Client: Which surface of the target does this binder cover?

Consultant: The target is a DUF4864 domain-containing protein from Haloferacales. A 74-residue minibinder lays its second and third helices across an arginine-rich helical patch, a neighbouring loop and the strands beside it. All structures and outcomes here come from computed predictions, not from measurements.

Client: The target sequence is: MNEQYRRHGLPRPTPERSPAEVVELQLESLERNDNPYLGSGIETTYAFASAKRRRASGSLERFTRAARSDVYRPLLDYDRAATTPVEVSGDTARQEVVVVTPDGEEVRYEFRLSRQRGGEHDGCWLTDDIVPME

The starting binder, our first incumbent, is: SLVEELKKMTVKQMFEYFQNVMSKLGQYGENLVEEAEKNGKSVEEAYETIKVFEKIYDELFDIIRNIVKEQKAQ

Computed backbone of the complex, before any changes:
């Protein structure tokens, strides 16, 4: 089974997904980062990254390196997560997330999303940034 | 210096600055490719410039990571 085939089975953006659902889906994928295959959680997060975010990171390889850095690694294979209610303003949304790592560290992030207008993902909420809070 | 200015920011502000800079460079790189294509020219020079931006990404990310690490160690 080749990687292209397995990638087609991962969640994809649709206009029906709310911004809160987009964040929750990414968190679920990252909680089991290597299920169904190595790095599939990060790949899902990249699939929900906006063009703005992809332009900033340059490539999936660079995106993956940042995701595995000490800054973002707490999101990978975390023990549990808590979210605040999503705050929506027009075509933008923000949601705070706290993850607890298996060794008990609490790390806070703010997901920032925008609703796409035009293009392949018209009407979809995508992630513009995941901002470390502390 | 850039490091001195970054050290005056909160963690949130540092990563907001990083994202803003890299988004602008990314957009500029796309504009270079689009302009070359529109004029029927090779895109090679545009992609060489984009490679420089990718190196800037790595370096700036590391600078911010190190500042945050030092501040948390205090």

How does G26E/Q27W, in the binder's second helix, compare?

Consultant: It ranks far lower, so the start stays. Binder Gly26 grazes target Arg55, and Gln27 hydrogen-bonds to that arginine. The mutant has no reliable predicted placement on the target. Crowding from the larger side chains is plausible, but neither change can be blamed alone.

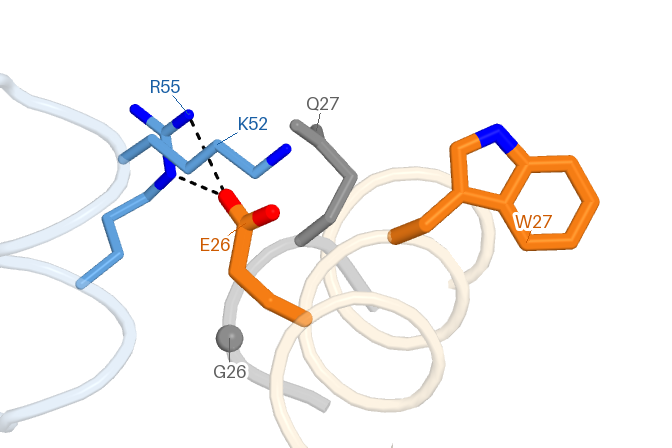
G26E/Q27W near target Lys52 and Arg55, with old side chains gray, new ones orange and target residues blue. In every panel, a dashed line is a polar contact in that particular model; the description keeps to bonds found in a majority of the models.

Client: What about E16D/G26Q, on the same helix?

Consultant: This pair is predicted to be strongly deleterious. Binder Glu16 forms a salt bridge with target Arg112, which a shorter aspartate might struggle to reach, while glutamine adds bulk where glycine has no side chain. Both explanations are inferences, since the mutant's binding position is uncertain.

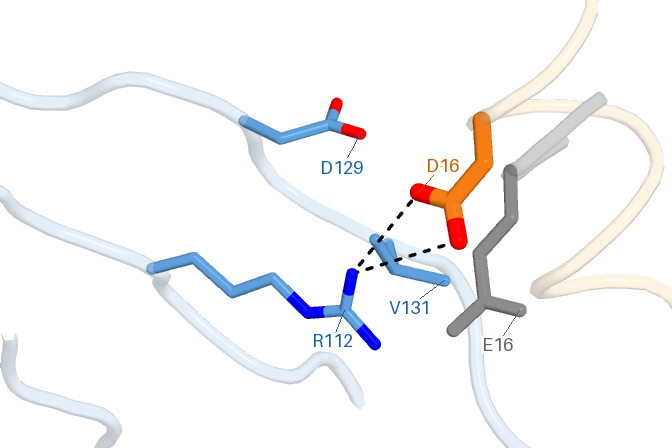
E16D with target Arg112, Asp129 and Val131.

Client: And Y57W, in the third helix?

Consultant: It ranks lower and is set aside. Binder Tyr57 rests against target Ala56 and Ser57. Tryptophan hydrogen-bonds to the Ala56 backbone and reaches target Arg62, Arg65 and Ala66, but binder Phe61 loses its packing against target Val71 and Tyr72. That loss may outweigh the local gain in this design.

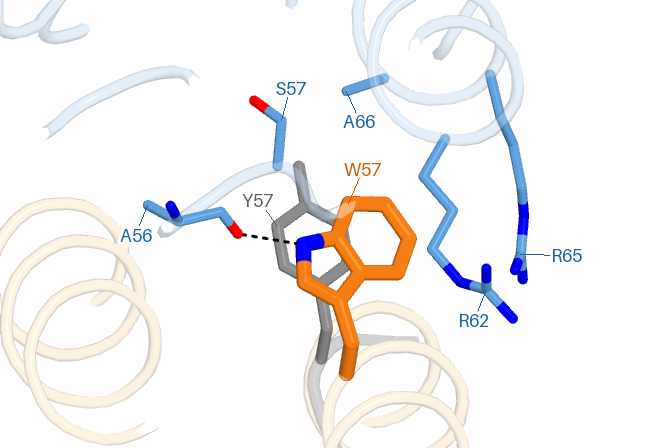
Y57W with target Ala56, Ser57, Arg62, Arg65 and Ala66.

Client: What does R65L do, further along that helix?

Consultant: It is predicted to be neutral, and the start remains the incumbent. Binder Arg65 pairs with target Asp70 and touches Val71. Leucine gives up the salt bridge but lies against target Ser69 and Val71, perhaps an even trade.

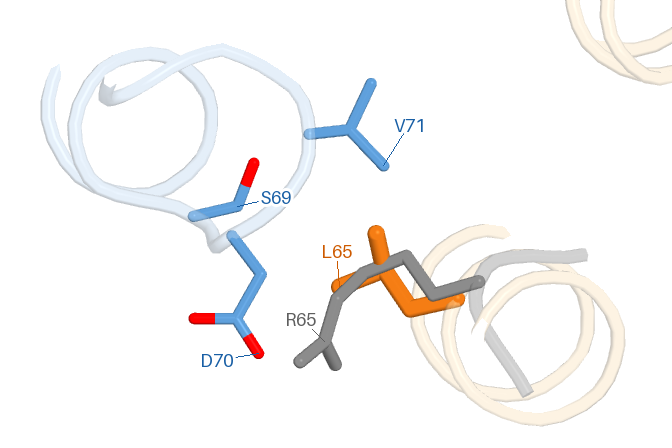
R65L with target Ser69, Asp70 and Val71.

Client: How does F15H, in the second helix, fare?

Consultant: It ranks higher and becomes the incumbent. Binder Phe15 sits against target Val71 and Pro132. Histidine hydrogen-bonds to target Tyr72 and Asp129 while nestling against Val131 and Pro132. Its ring nitrogens can partner a hydroxyl and a carboxylate as phenylalanine cannot, which probably explains the gain. Elsewhere, binder Asp62 picks up a salt bridge with target Arg65.

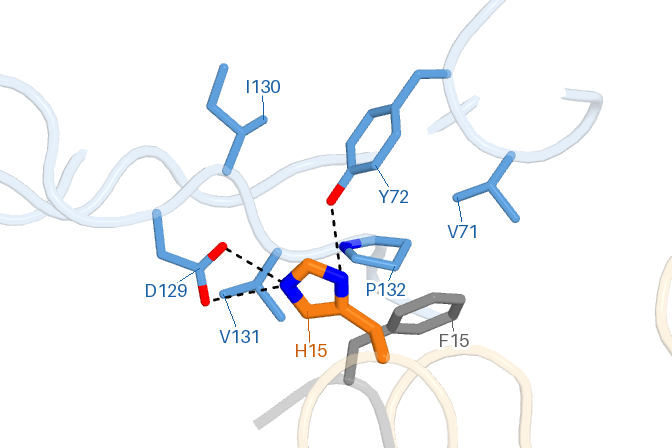
F15H with target Val71, Tyr72, Asp129 and Pro132.

Client: With His15 in the binder, what does K12N do?

Consultant: The mutant is predicted to bind far worse. Binder Lys12 lies along target Val131 and Met133, despite the like charge of Arg112 nearby. Asparagine exchanges that packing for a hydrogen bond to the backbone of target Pro132. Lysine's long hydrocarbon stem seems to be worth more than the new bond.

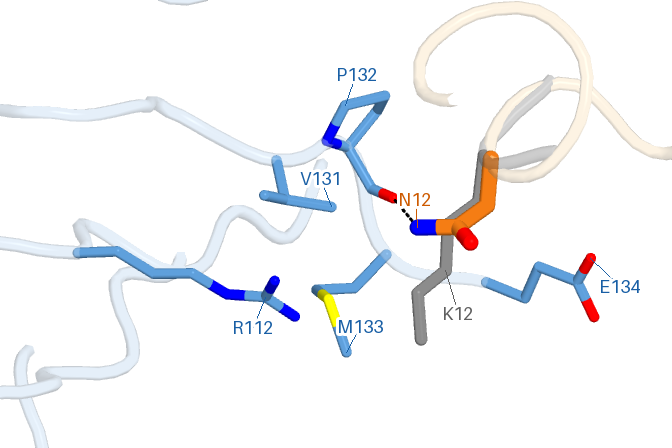
K12N with target Arg112, Val131, Pro132 and Met133.

Client: What happens with Y57N?

Consultant: It ranks far lower. In the incumbent, Tyr57 leans on target Ser57 and Arg62, whereas the mutant cannot be placed with confidence. A small amide probably cannot cover the surface that the aromatic ring does.

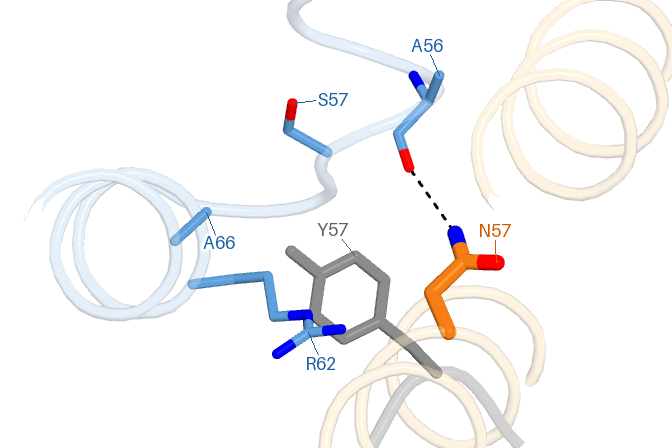
Y57N with target Ala56, Ser57, Arg62 and Ala66.

Client: And T10H/G26E, one change in a loop and one in the second helix?

Consultant: Together they are predicted to be strongly deleterious. Binder Thr10 has no consistent target contact, Gly26 lies by target Arg55, and no dependable complex emerges for the mutant. Every mutant replacing Gly26 ranks far lower, suggesting that space is tight there, though each carries another change too.

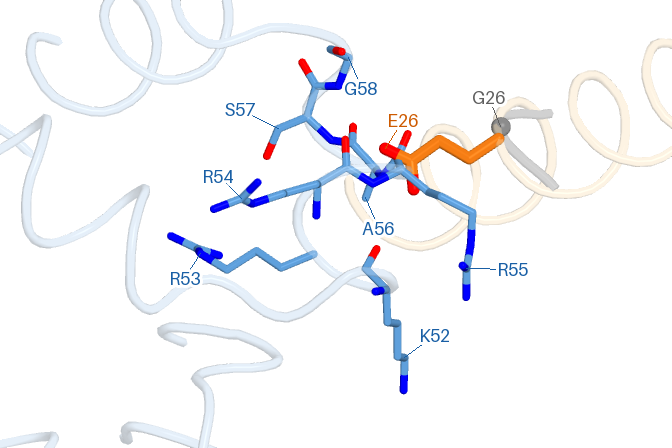
G26E laid onto the earlier design's pose, near target Lys52, Arg55 and Ala56.

Client: How does S23M, in the second helix, rank?

Consultant: About level, so the incumbent stays. Binder Ser23 only brushes target Ala56, while the longer methionine reaches target Lys52. The added packing brings no evident advantage.

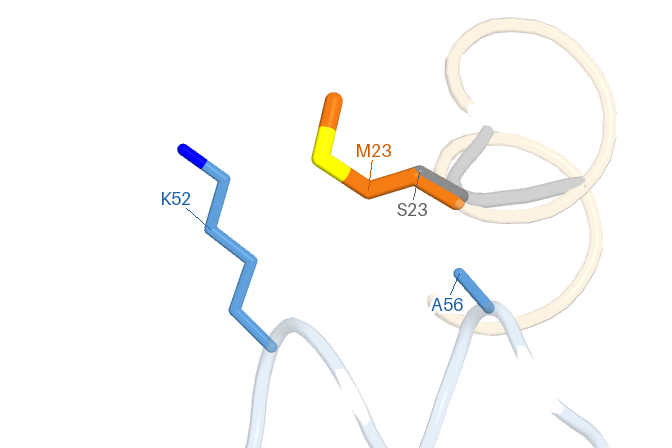
S23M with target Lys52 and Ala56.

Client: What does Y57W do in the present incumbent?

Consultant: Here it is predicted to be beneficial, and it is carried forward with F15H. Tryptophan keeps tyrosine's packing against target Ser57 and Arg62 and adds a hydrogen bond to the Ala56 backbone, for which its indole NH is a natural donor. This time no contacts are lost elsewhere. The two backgrounds differ only by F15H, so the value of this change depends on a residue in the other helix, perhaps through how the binder seats itself.

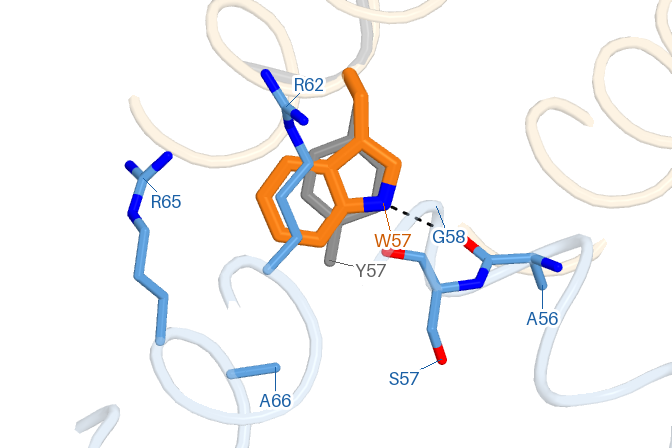
Y57W with target Ala56, Ser57, Gly58 and Arg62.

Client: What about M22W/K69R, in the second and third helices?

Consultant: That mutant ranks far lower. Binder Met22 rests on target Ala56, and binder Lys69 skims target Asp70. With both changed, the predicted arrangement is unreliable. A rigid tryptophan may not fit where flexible methionine does, but its effect is not isolated.

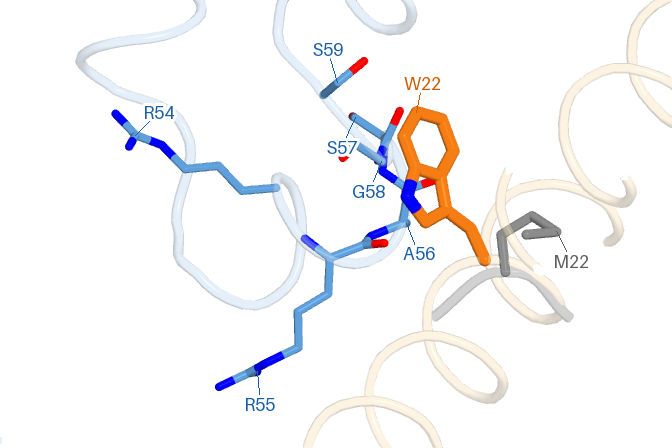
M22W laid onto the earlier design's pose, near target Arg55, Ala56 and Ser57.

Client: And F18L, in the second helix?

Consultant: It is predicted to bind far worse. Binder Phe18 hardly meets target Ala56, and leucine makes no lasting contact, so the local picture explains little. However, binder Gln27 loses its hydrogen bond and packing with target Arg55. The phenyl ring may brace the binder's helices and thereby position other residues.

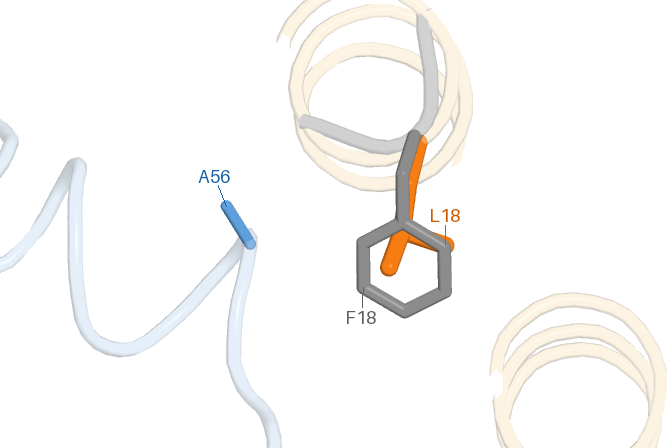
F18L with target Ala56.

Client: How does K69Y, toward the binder's C-terminus, compare?

Consultant: It is predicted to be neutral and is not kept. Lysine and tyrosine both only graze target Asp70, as might be expected of a position at the rim of the interface.

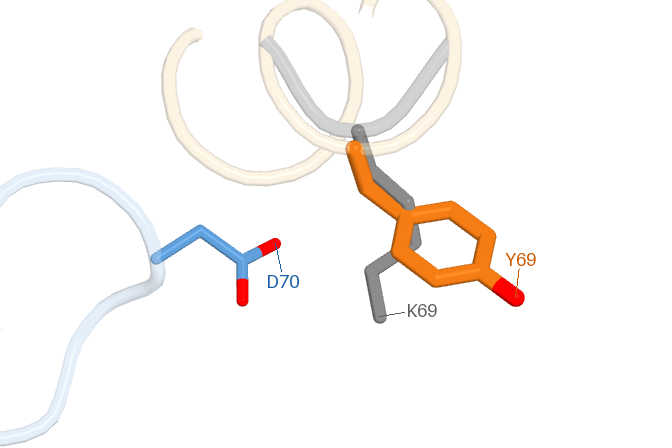
K69Y with target Asp70.

Client: What does F61L do in the third helix?

Consultant: It ranks far below the incumbent. Binder Phe61 lies against target Arg65, Ala66 and Ser69, and the leucine mutant finds no convincing position on the target. Hydrophobicity alone seems insufficient here, and the broad, flat ring probably matters.

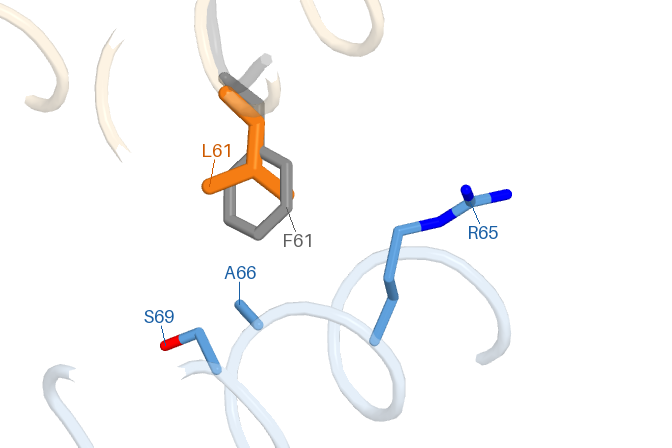
F61L with target Arg65, Ala66 and Ser69.

Client: And E30Q, in the second helix?

Consultant: It ranks about the same, so the binder keeps Glu30. Glutamine loses the salt bridge with target Arg55 but still packs against it, while binder Gln27 loses its own packing there. The charge pair appears dispensable, possibly because water competes for both partners.

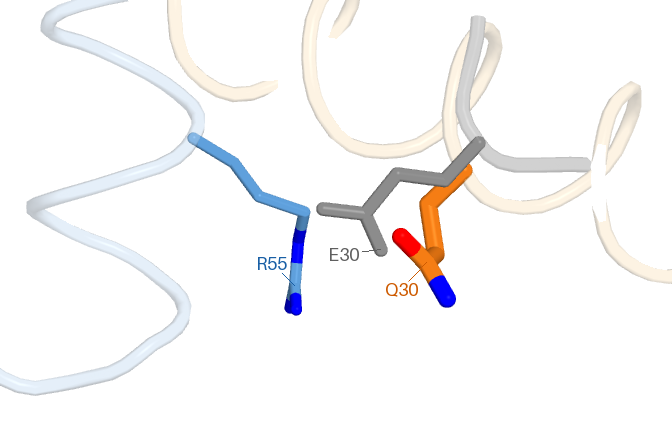
E30Q with target Arg55.

Client: How does K12G fare?

Consultant: The change is predicted to be deleterious. Glycine removes the like charge near target Arg112, and binder Glu16 gains a salt bridge to that arginine. Yet the packing against target Val131 and Met133 disappears, leaving a faint touch on Pro132. As with asparagine, losing the long stem appears to cost more than relieving the repulsion gains.

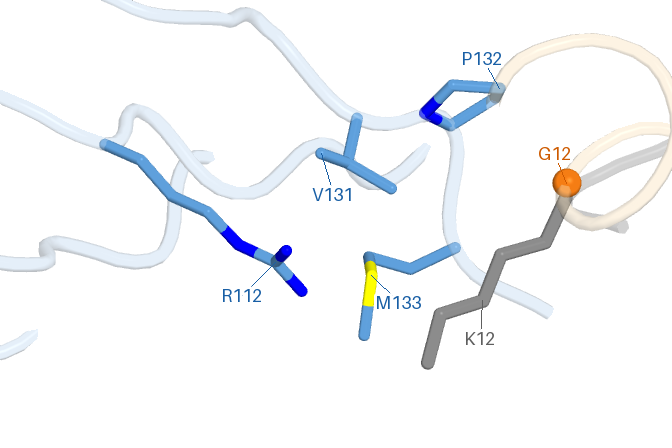
K12G with target Arg112, Val131, Pro132 and Met133.

Client: What about V11F/Q27Y, both in the second helix?

Consultant: The pair ranks lower. Binder Val11 fits against target Val71 and Pro132, which phenylalanine only brushes. Binder Gln27 packs and hydrogen-bonds with target Arg55, which tyrosine scarcely touches. Both larger side chains make poorer contact, so either could be responsible.

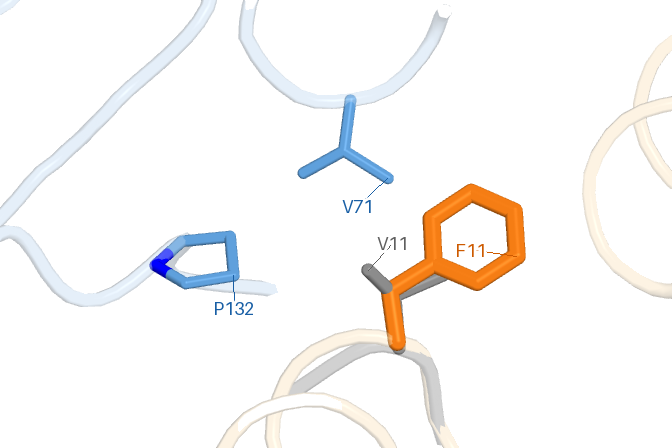
V11F with target Val71 and Pro132.

Client: What happens with W57Q?

Consultant: Predicted binding is far worse. Glutamine loses tryptophan's hydrogen bond to target Ala56 and its packing against Ser57 and Arg62, merely skimming Arg55 and Arg62. Binder His15 also stops packing against target Tyr72, and binder Glu54 against target Arg62, although binder Met22 now reaches that arginine. Together with Y57N, this suggests that an amide cannot substitute for a large ring here.

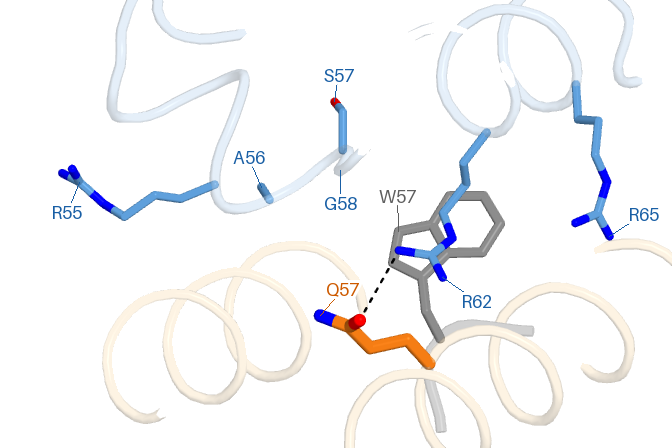
W57Q with target Arg55, Ala56, Ser57 and Arg62.

Client: And Q19M/S23G, a turn apart on the second helix?

Consultant: This mutant ranks higher and becomes the incumbent. Binder Gln19 only grazes target Ala56 and Asp129, whereas methionine packs against Ala56, a suitably nonpolar partner. Binder position 23 stays in light contact, moving from target Lys52 and Ala56 to Arg55 and Ala56. Methionine may fill a gap and glycine may allow a closer approach, but the credit cannot be divided.

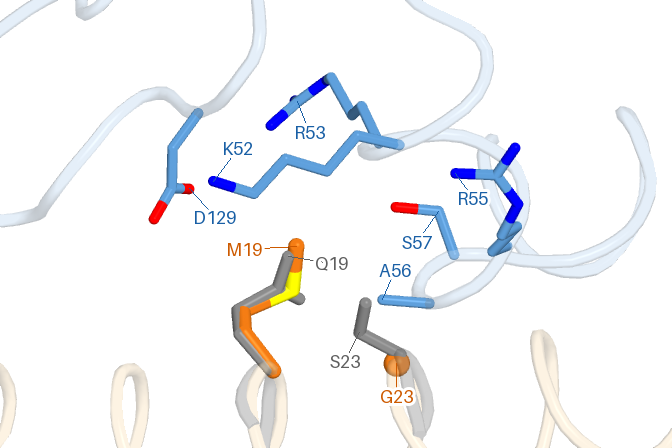
Q19M/S23G with target Lys52, Arg55, Ala56 and Asp129.

Client: Which design ranks highest overall?

Consultant: The one carrying F15H/Q19M/S23G/Y57W, which ranks far above the start and has a confidently predicted interface. Its sequence is: SLVEELKKMTVKQMHEYFMNVMGKLGQYGENLVEEAEKNGKSVEEAYETIKVFEKIWDELFDIIRNIVKEQKAQ

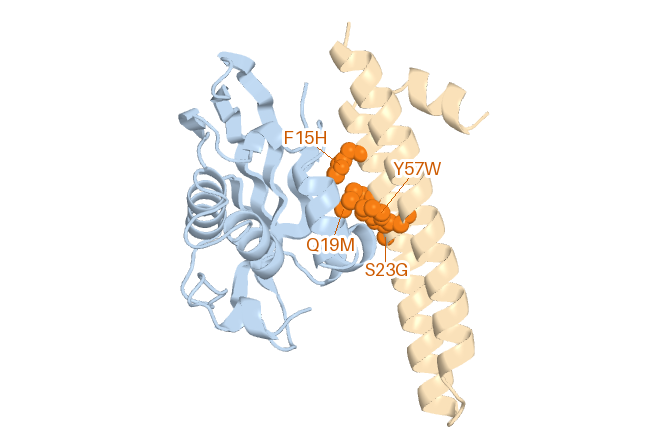
The whole final complex, with the target pale blue, the binder pale orange and side chains that differ from the start as orange spheres.

Client: So what does this target want from a binder?

Consultant: The predictions favor rings matched to their surroundings. Binder position 15 prefers histidine to phenylalanine beside target Tyr72 and Asp129. Position 57 needs a large aromatic against target Ser57 and Arg62, with tryptophan preferred once His15 is present. Position 61 favors phenylalanine against target Arg65, Ala66 and Ser69, and binder Phe18 is worth keeping despite its slight contact.

Around these, the predictions favor aliphatic packing: binder Val11 against target Val71 and Pro132, the stem of binder Lys12 along target Val131 and Met133, and binder Met19 and Met22 on target Ala56, with glycine at binder position 23. Binder Gln27 hydrogen-bonds to target Arg55, and binder Asp58 and Asp62 pair with target arginines, though no mutant isolates their worth. Binder positions 30, 65 and 69 each tolerate a substitution without gain.

The predictions argue against shrinking binder positions 12, 18, 57 or 61. Less certainly, because those changes come in pairs, they also argue against adding bulk at 11, 22, 26 or 27.